Designing a nanobody against an Actinomycetes ester cyclase

The target, an ester cyclase from Actinomycetes: MEVLDGLYRRWLFEVWNGDFGVTGQILAPDFTGHWPNLEVRGPAEAADQVRRSHEYFTGVRTSLDVGPVIDGSGGDGMVAAGWSFHGAYRGGIPGATAEPGTPVSFRGQDIFRARDGRFAEYWVVSDVMGMMTALGALG

The starting nanobody, numbered sequentially along its chain: QVQLVESGGGLVQAGGSLRLSCAASGSISSSNSMGWYRQAPGKQRELVAAIILGWFTKYADSVKGRFTLSRDNAKNTVYLQMNSLKPEDTAVYYCNVKKGNDYWGQGTQVTVSS

Predicted starting complex, target first:
Amino acid sequence: MEVLDGLYRRWLFEVWNGDFGVTGQILAPDFTGHWPNLEVRGPAEAADQVRRSHEYFTGVRTSLDVGPVIDGSGGDGMVAAGWSFHGAYRGGIPGATAEPGTPVSFRGQDIFRARDGRFAEYWVVSDVMGMMTALGALG
Amino acid sequence: QVQLVESGGGLVQAGGSLRLSCAASGSISSSNSMGWYRQAPGKQRELVAAIILGWFTKYADSVKGRFTLSRDNAKNTVYLQMNSLKPEDTAVYYCNVKKGNDYWGQGTQVTVSS
């Protein structure tokens, strides 16, 4: 419980706030992350996915809206949470019409599987369509 | 540093097909956004299709249903399958990757004759 809560809060608040190397401390070497149409393998690729997201936004701040809900003990189990992402659009999303500096917020949900005190598997969904709509990038 | 090599352009009759390839070299990952833009003479460069952050694909309205963007992450290569080509698709097609800055290929000419 305490271990898994700690791992999740490091993911949500440290990794997503720009400390990308933390993935090497909280994710298993054989980590598999499931983004909607992309599998990310290992801590370095997970860090890169988060780092690349920051290229479109500045002032990134996350909040924990729901949970985390934890089923497990010690360093093993499942973690589920609902989160919000906040930032300002930096520019550069293909087709977007919003000006740089436009505030952006959107919500999502994480599911992690932990093994031996590290996250080994991850599923994420987020309101990308809401975000893209707000930036004038659907059209 | 990222370098992009496009290939697959050429001359094709209306209704035909072409497949463009863009191989990226340098330090990039599956999470870098990649895609294709095009520029016809006298016009501004416009988006054709992009895979944003490796997982969200966006198409320009003018090509939806005709063009398909795909990516081979092991080779850091994106492909643009262009079917049902129209003379209006005639342009220089440029590959793009975003890694901090935007990097661009030198372009490959696509000419669709009527």

All structures here are computed models, and all binding outcomes are predictions drawn from them, not measurements.

How does the starting nanobody fare with S29N and S31H in CDR1 and L53Y in CDR2? It ranks far worse. Originally, S29 hydrogen-bonds to the target's D48, S31 to its Q49, and L53 rests against its helical residues R52, S53 and Y56. The edited binder has no reliable modeled pose, so the cause cannot be traced. The start remains the current lead.

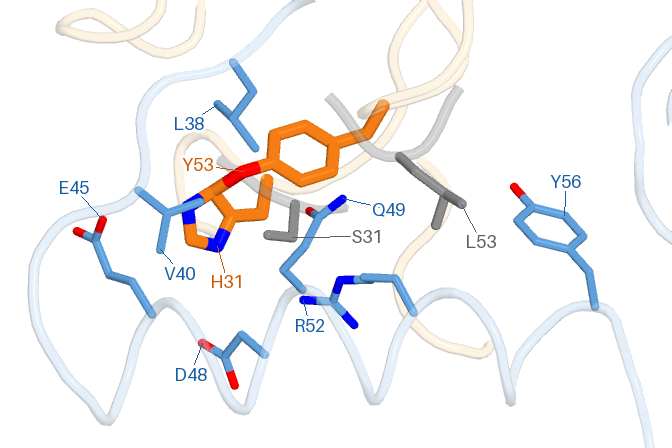
S31H and L53Y near the target's D48, Q49, R52 and Y56, with old side chains gray, new ones orange and target residues blue. Throughout, dashed lines are the polar contacts of just the one model drawn; the description keeps to bonds found in a majority of the models.

What happens with S29G, N32D and L53M? This design ranks worse and is set aside. The binder's D32 forms a salt bridge with the target's R52, and M53 touches the same side chains as leucine did. However, G29 gives up the hydrogen bond to the target's D48, and M53 lacks the backbone bond to its Q49. These losses may outweigh the new charge pair.

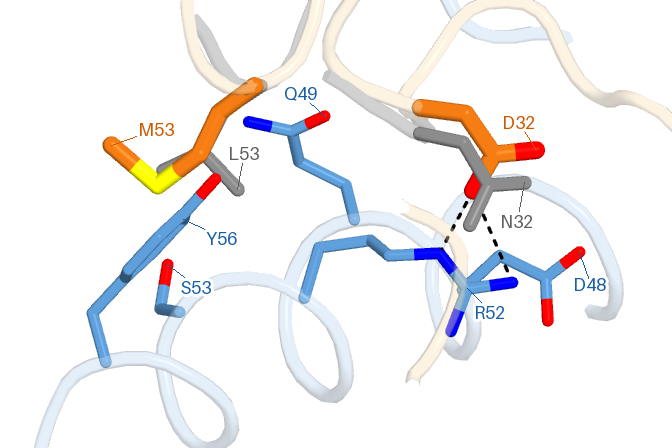
L53M and N32D beside the target's Q49, R52, S53 and Y56.

Where do S30R, S31A and L53F leave the design? It ranks better and becomes the current lead. The binder's S30 hardly met the target, whereas R30 forms a salt bridge with the target's D48, despite the like charge of its R51 nearby. A31 trades serine's hydrogen bond to the target's Q49 for a backbone bond to its R52, and the binder's N32 now bonds to R52 and E55. F53 keeps the backbone bond to Q49 and reaches the target's I93, M131 and M132. An aromatic ring plausibly fills this hydrophobic patch more fully than leucine, though the edits share the credit.

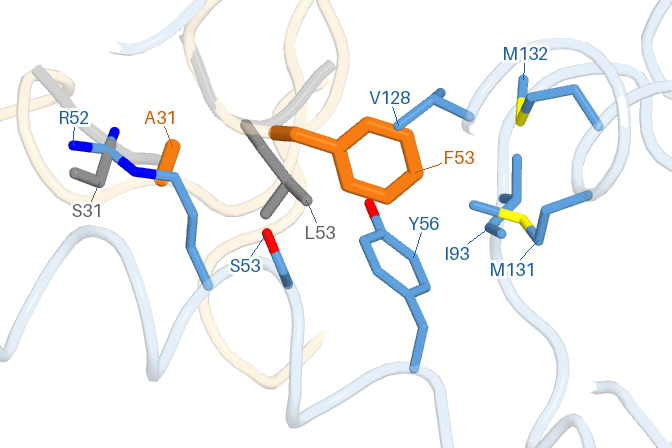
L53F and S31A with the target's R52, Y56, I93, M131 and M132.

What follows from R30K and W55M? The result ranks worse, leaving the current lead in place. K30 is still positive, but it lies against the target's L38 and R52 with no salt bridge to D48. In CDR2, W55 covered the target's P36, L38 and V128, while M55 touches only N37. The binder's S29 and A31 also lose their backbone bonds to R52, suggesting that CDR1 sits differently once these large side chains change.

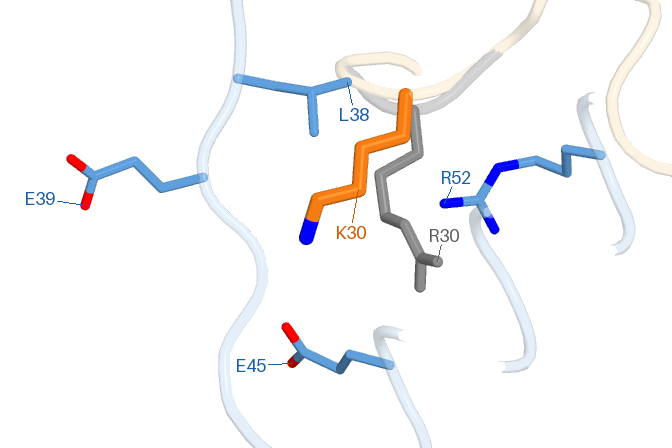
R30K near the target's L38, E45 and R52, with the old binder laid onto the new pose.

How do R30H, S33N and F53Y compare with the current lead? Together they rank worse and are dropped. H30 offers the target's D48 a hydrogen bond in place of a salt bridge. N33 keeps serine's bond to the target's Y56 and adds one to the backbone of its G92. Y53 bonds to the target's S53 but loses contact with I93 and M132. The added polar contacts may be poor payment for the lost charge pair and hydrophobic packing.

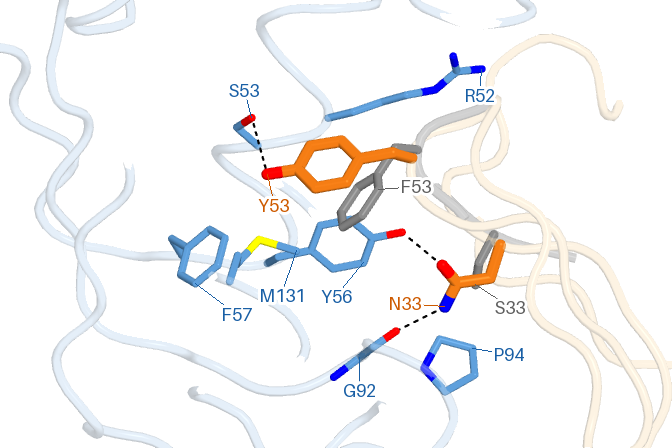
F53Y and S33N among the target's S53, Y56, G92, P94 and M131.

What is the effect of F56L in CDR2 with K99L in CDR3? The pair ranks better, and this design takes over as the current lead. The binder's L56 stays against the target's M129 and M132, giving up the contact phenylalanine made with V128. Neither lysine nor leucine at binder position 99 touches the target consistently. Leucine may fit the methionines more comfortably, or removing a positive charge may help near the target's arginines, but the contacts do not explain the gain.

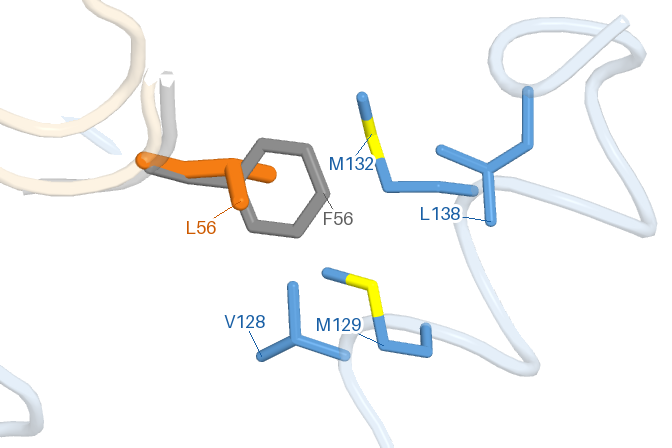
F56L beside the target's V128, M129 and M132.

How does the binder respond to S29P, A50V and I52V? It ranks far worse, so none is kept. Proline has no backbone NH and restricts loop shape, and P29 loses serine's backbone bond to the target's R52. V50 still touches the target's P94, as does V52, which exchanges contact with I93 for Y56. The binder's S33 also stops bonding to Y56. Both CDR1's shape and the fit around P94 may be disturbed.

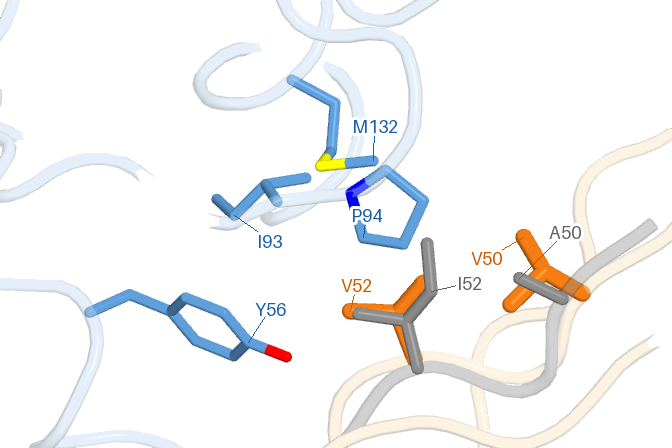
I52V and A50V around the target's Y56, I93 and P94.

What if R30S and F53L restore those starting residues? The design ranks far worse than the current lead, which stays. S30 can hydrogen-bond to the target's D48 but cannot form a salt bridge. L53 retains the backbone bond to the target's Q49 but falls short of I93, V128, M131 and M132. This supports the value of arginine and phenylalanine as a pair, without separating their contributions.

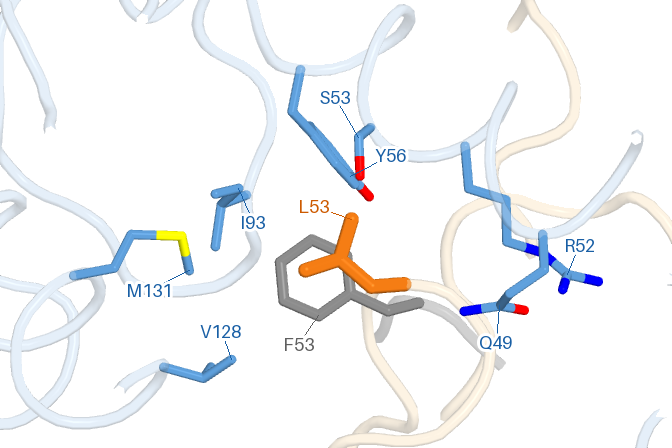
F53L with the target's Q49, Y56, I93, V128 and M131.

Where does a design carrying N32E and L56Y stand? It ranks far worse and is not carried forward. The binder's N32 hydrogen-bonded to the target's E55 and the backbone of its R52. E32 loses both bonds and puts a negative charge beside E55, which is probably unfavorable. The binder's new tyrosine at 56 leaves the target's M129 while keeping M132, and its contacts with L138 and the G139 backbone do not rescue the design.

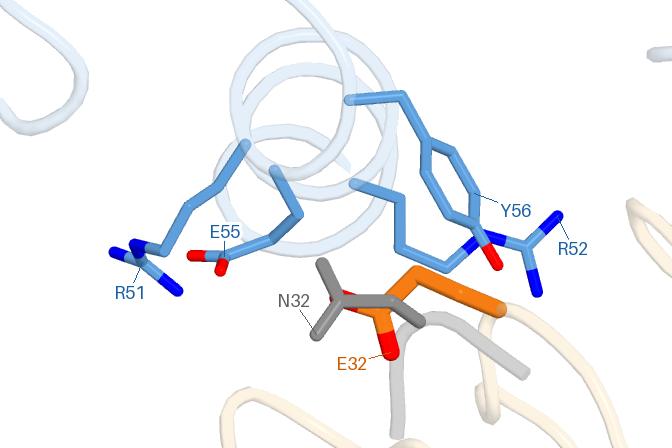
N32E beside the target's R52, E55 and Y56.

What do R30S, N32S and F53L do together? They rank worse, and the current lead holds. Again the salt bridge to the target's D48 disappears, along with the ring's hydrophobic reach. The binder's S32 keeps a hydrogen bond to the target's E55 but loses the one to the R52 backbone. The drop is smaller than with R30S and F53L alone, so serine seems tolerated at 32 in this setting, although the contacts do not show why it softens the loss.

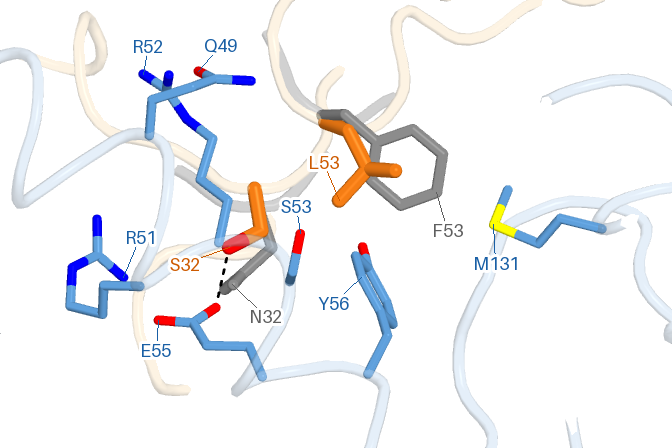
F53L and N32S near the target's Q49, R52, E55 and Y56.

How do S33F, I52L and G100P turn out? The combination ranks far worse and is discarded. F33 still touches the target's P94 but cannot make serine's hydrogen bond to its Y56. L52 only grazes I93 and P94, where isoleucine sat snugly. Binder position 100 goes from marginal contact to no consistent contact. The binder's R30, A31 and N32 also lose backbone-mediated bonds to the target's R51 and R52, perhaps because the bulky F33 displaces CDR1.

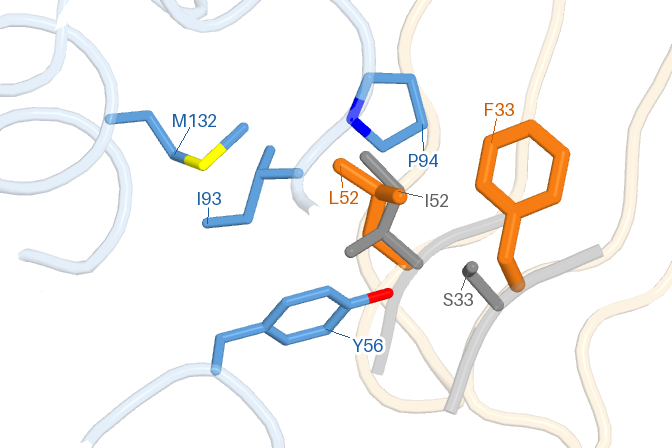
I52L and S33F next to the target's Y56, I93 and P94.

And R30S paired with G100P? This design ranks worse, so the current lead is unchanged. The binder's S30 keeps the backbone bond to the target's R51 and still touches D48, but the salt bridge is gone. P100 settles against the target's E55, which glycine only brushed. The missing charge pair is a likely cost, although proline may also constrain CDR3.

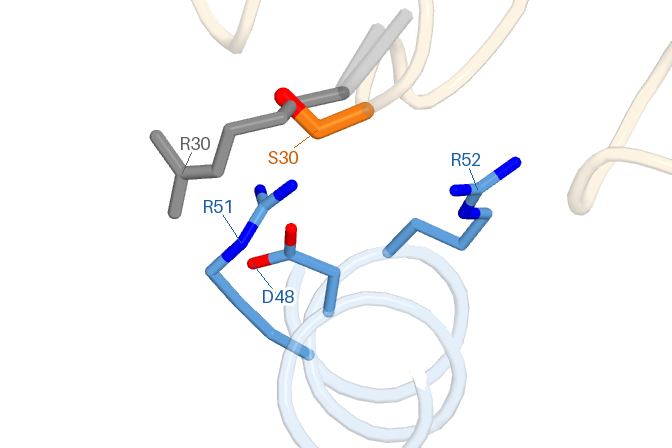
R30S beside the target's D48, R51 and R52.

What comes of R30K, N32Q and G100N? The design ranks far worse and is left behind. Here K30 does form the salt bridge to the target's D48, so that bridge alone is not enough. The longer Q32 loses asparagine's hydrogen bonds to the target's E55 and R52 backbone, while N100 finds no lasting partner. Side-chain length at binder position 32 may matter, though the other edits could contribute.

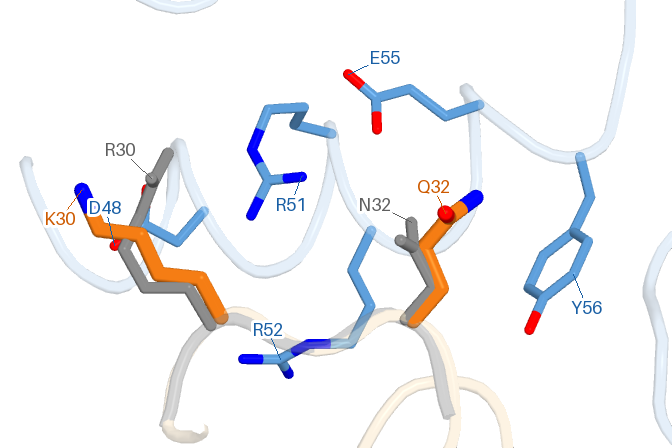
R30K and N32Q with the target's D48, R51, R52, E55 and Y56.

How does the design do with G54V and K58V in CDR2? It ranks far worse, and both edits are dropped. The binder's K58 touched the target's A137 and hydrogen-bonded to its backbone, whereas the short, nonpolar V58 only skims L138. V54 gains contact with the target's L38 and R52, but the binder's F53 loses contact with S53. Replacing a flexible glycine with branched valine may strain the loop that positions F53.

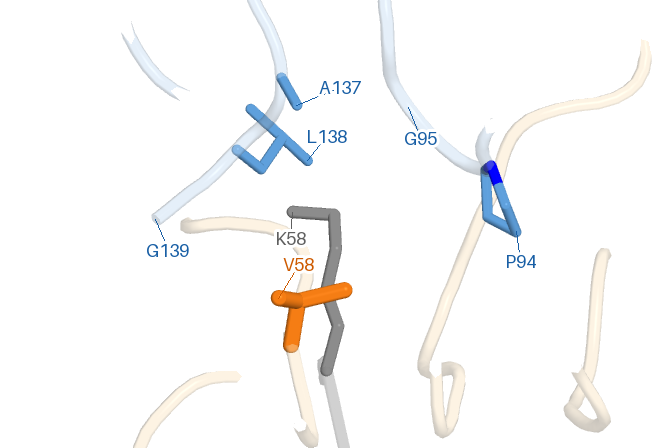
K58V near the target's P94, G95, A137 and L138.

What is the outcome of S29P, N32T and L56I? They rank far worse than the current lead. P29 touches the target's D48 but loses the backbone bond to R52, and T32 loses asparagine's hydrogen bonds. The binder's I56 shifts from the target's M132 toward V128 while keeping M129. The unedited R30 now pairs with the target's E45 instead of D48, which suggests that CDR1 has been repositioned.

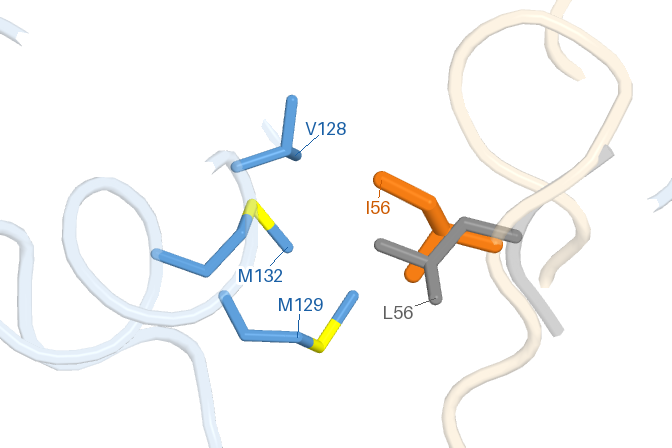
L56I beside the target's V128, M129 and M132.

The best design overall carries S30R, S31A, L53F, F56L and K99L. It ranks far better than the start, and its interface is modeled with confidence.

Its sequence is: QVQLVESGGGLVQAGGSLRLSCAASGSISRANSMGWYRQAPGKQRELVAAIIFGWLTKYADSVKGRFTLSRDNAKNTVYLQMNSLKPEDTAVYYCNVKLGNDYWGQGTQVTVSS

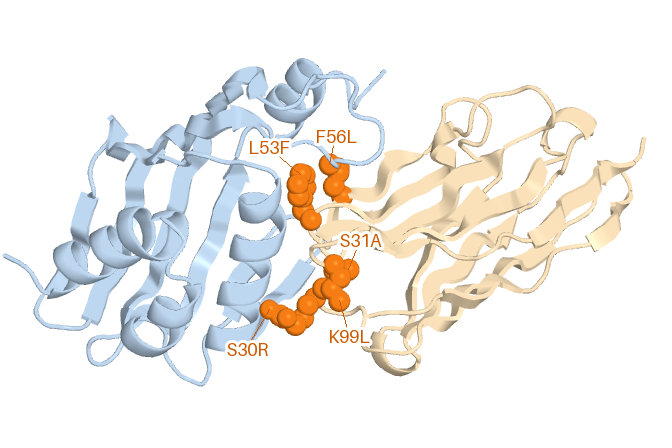
The whole final complex, with the target pale blue, the binder pale orange and the side chains that differ from the start as orange spheres.

Against the target's charged helix, the predictions favor arginine at binder position 30 to pair with D48, and backbone bonds from S29 and A31 to R52. They favor a short, neutral hydrogen-bonding side chain at 32, such as asparagine, facing E55, and serine at 33 to bond with Y56.

On the hydrophobic surface, they favor phenylalanine at binder position 53, reaching the target's Y56, I93, V128, M131 and M132. The binder's W55 covers P36, L38 and V128, and its L56 meets M129 and M132. Its L47, A50 and I52 gather around the target's P94, while the long K58 reaches the A137 backbone. CDR3 makes little contact beyond K98 on the target's Y56.

The predictions disfavor designs with proline at binder position 29, an acid or a longer side chain at 32, a bulky ring at 33, a smaller or more polar residue at 53, or valines at 54 and 58. Since every edit comes with others, these preferences are inferences from combinations.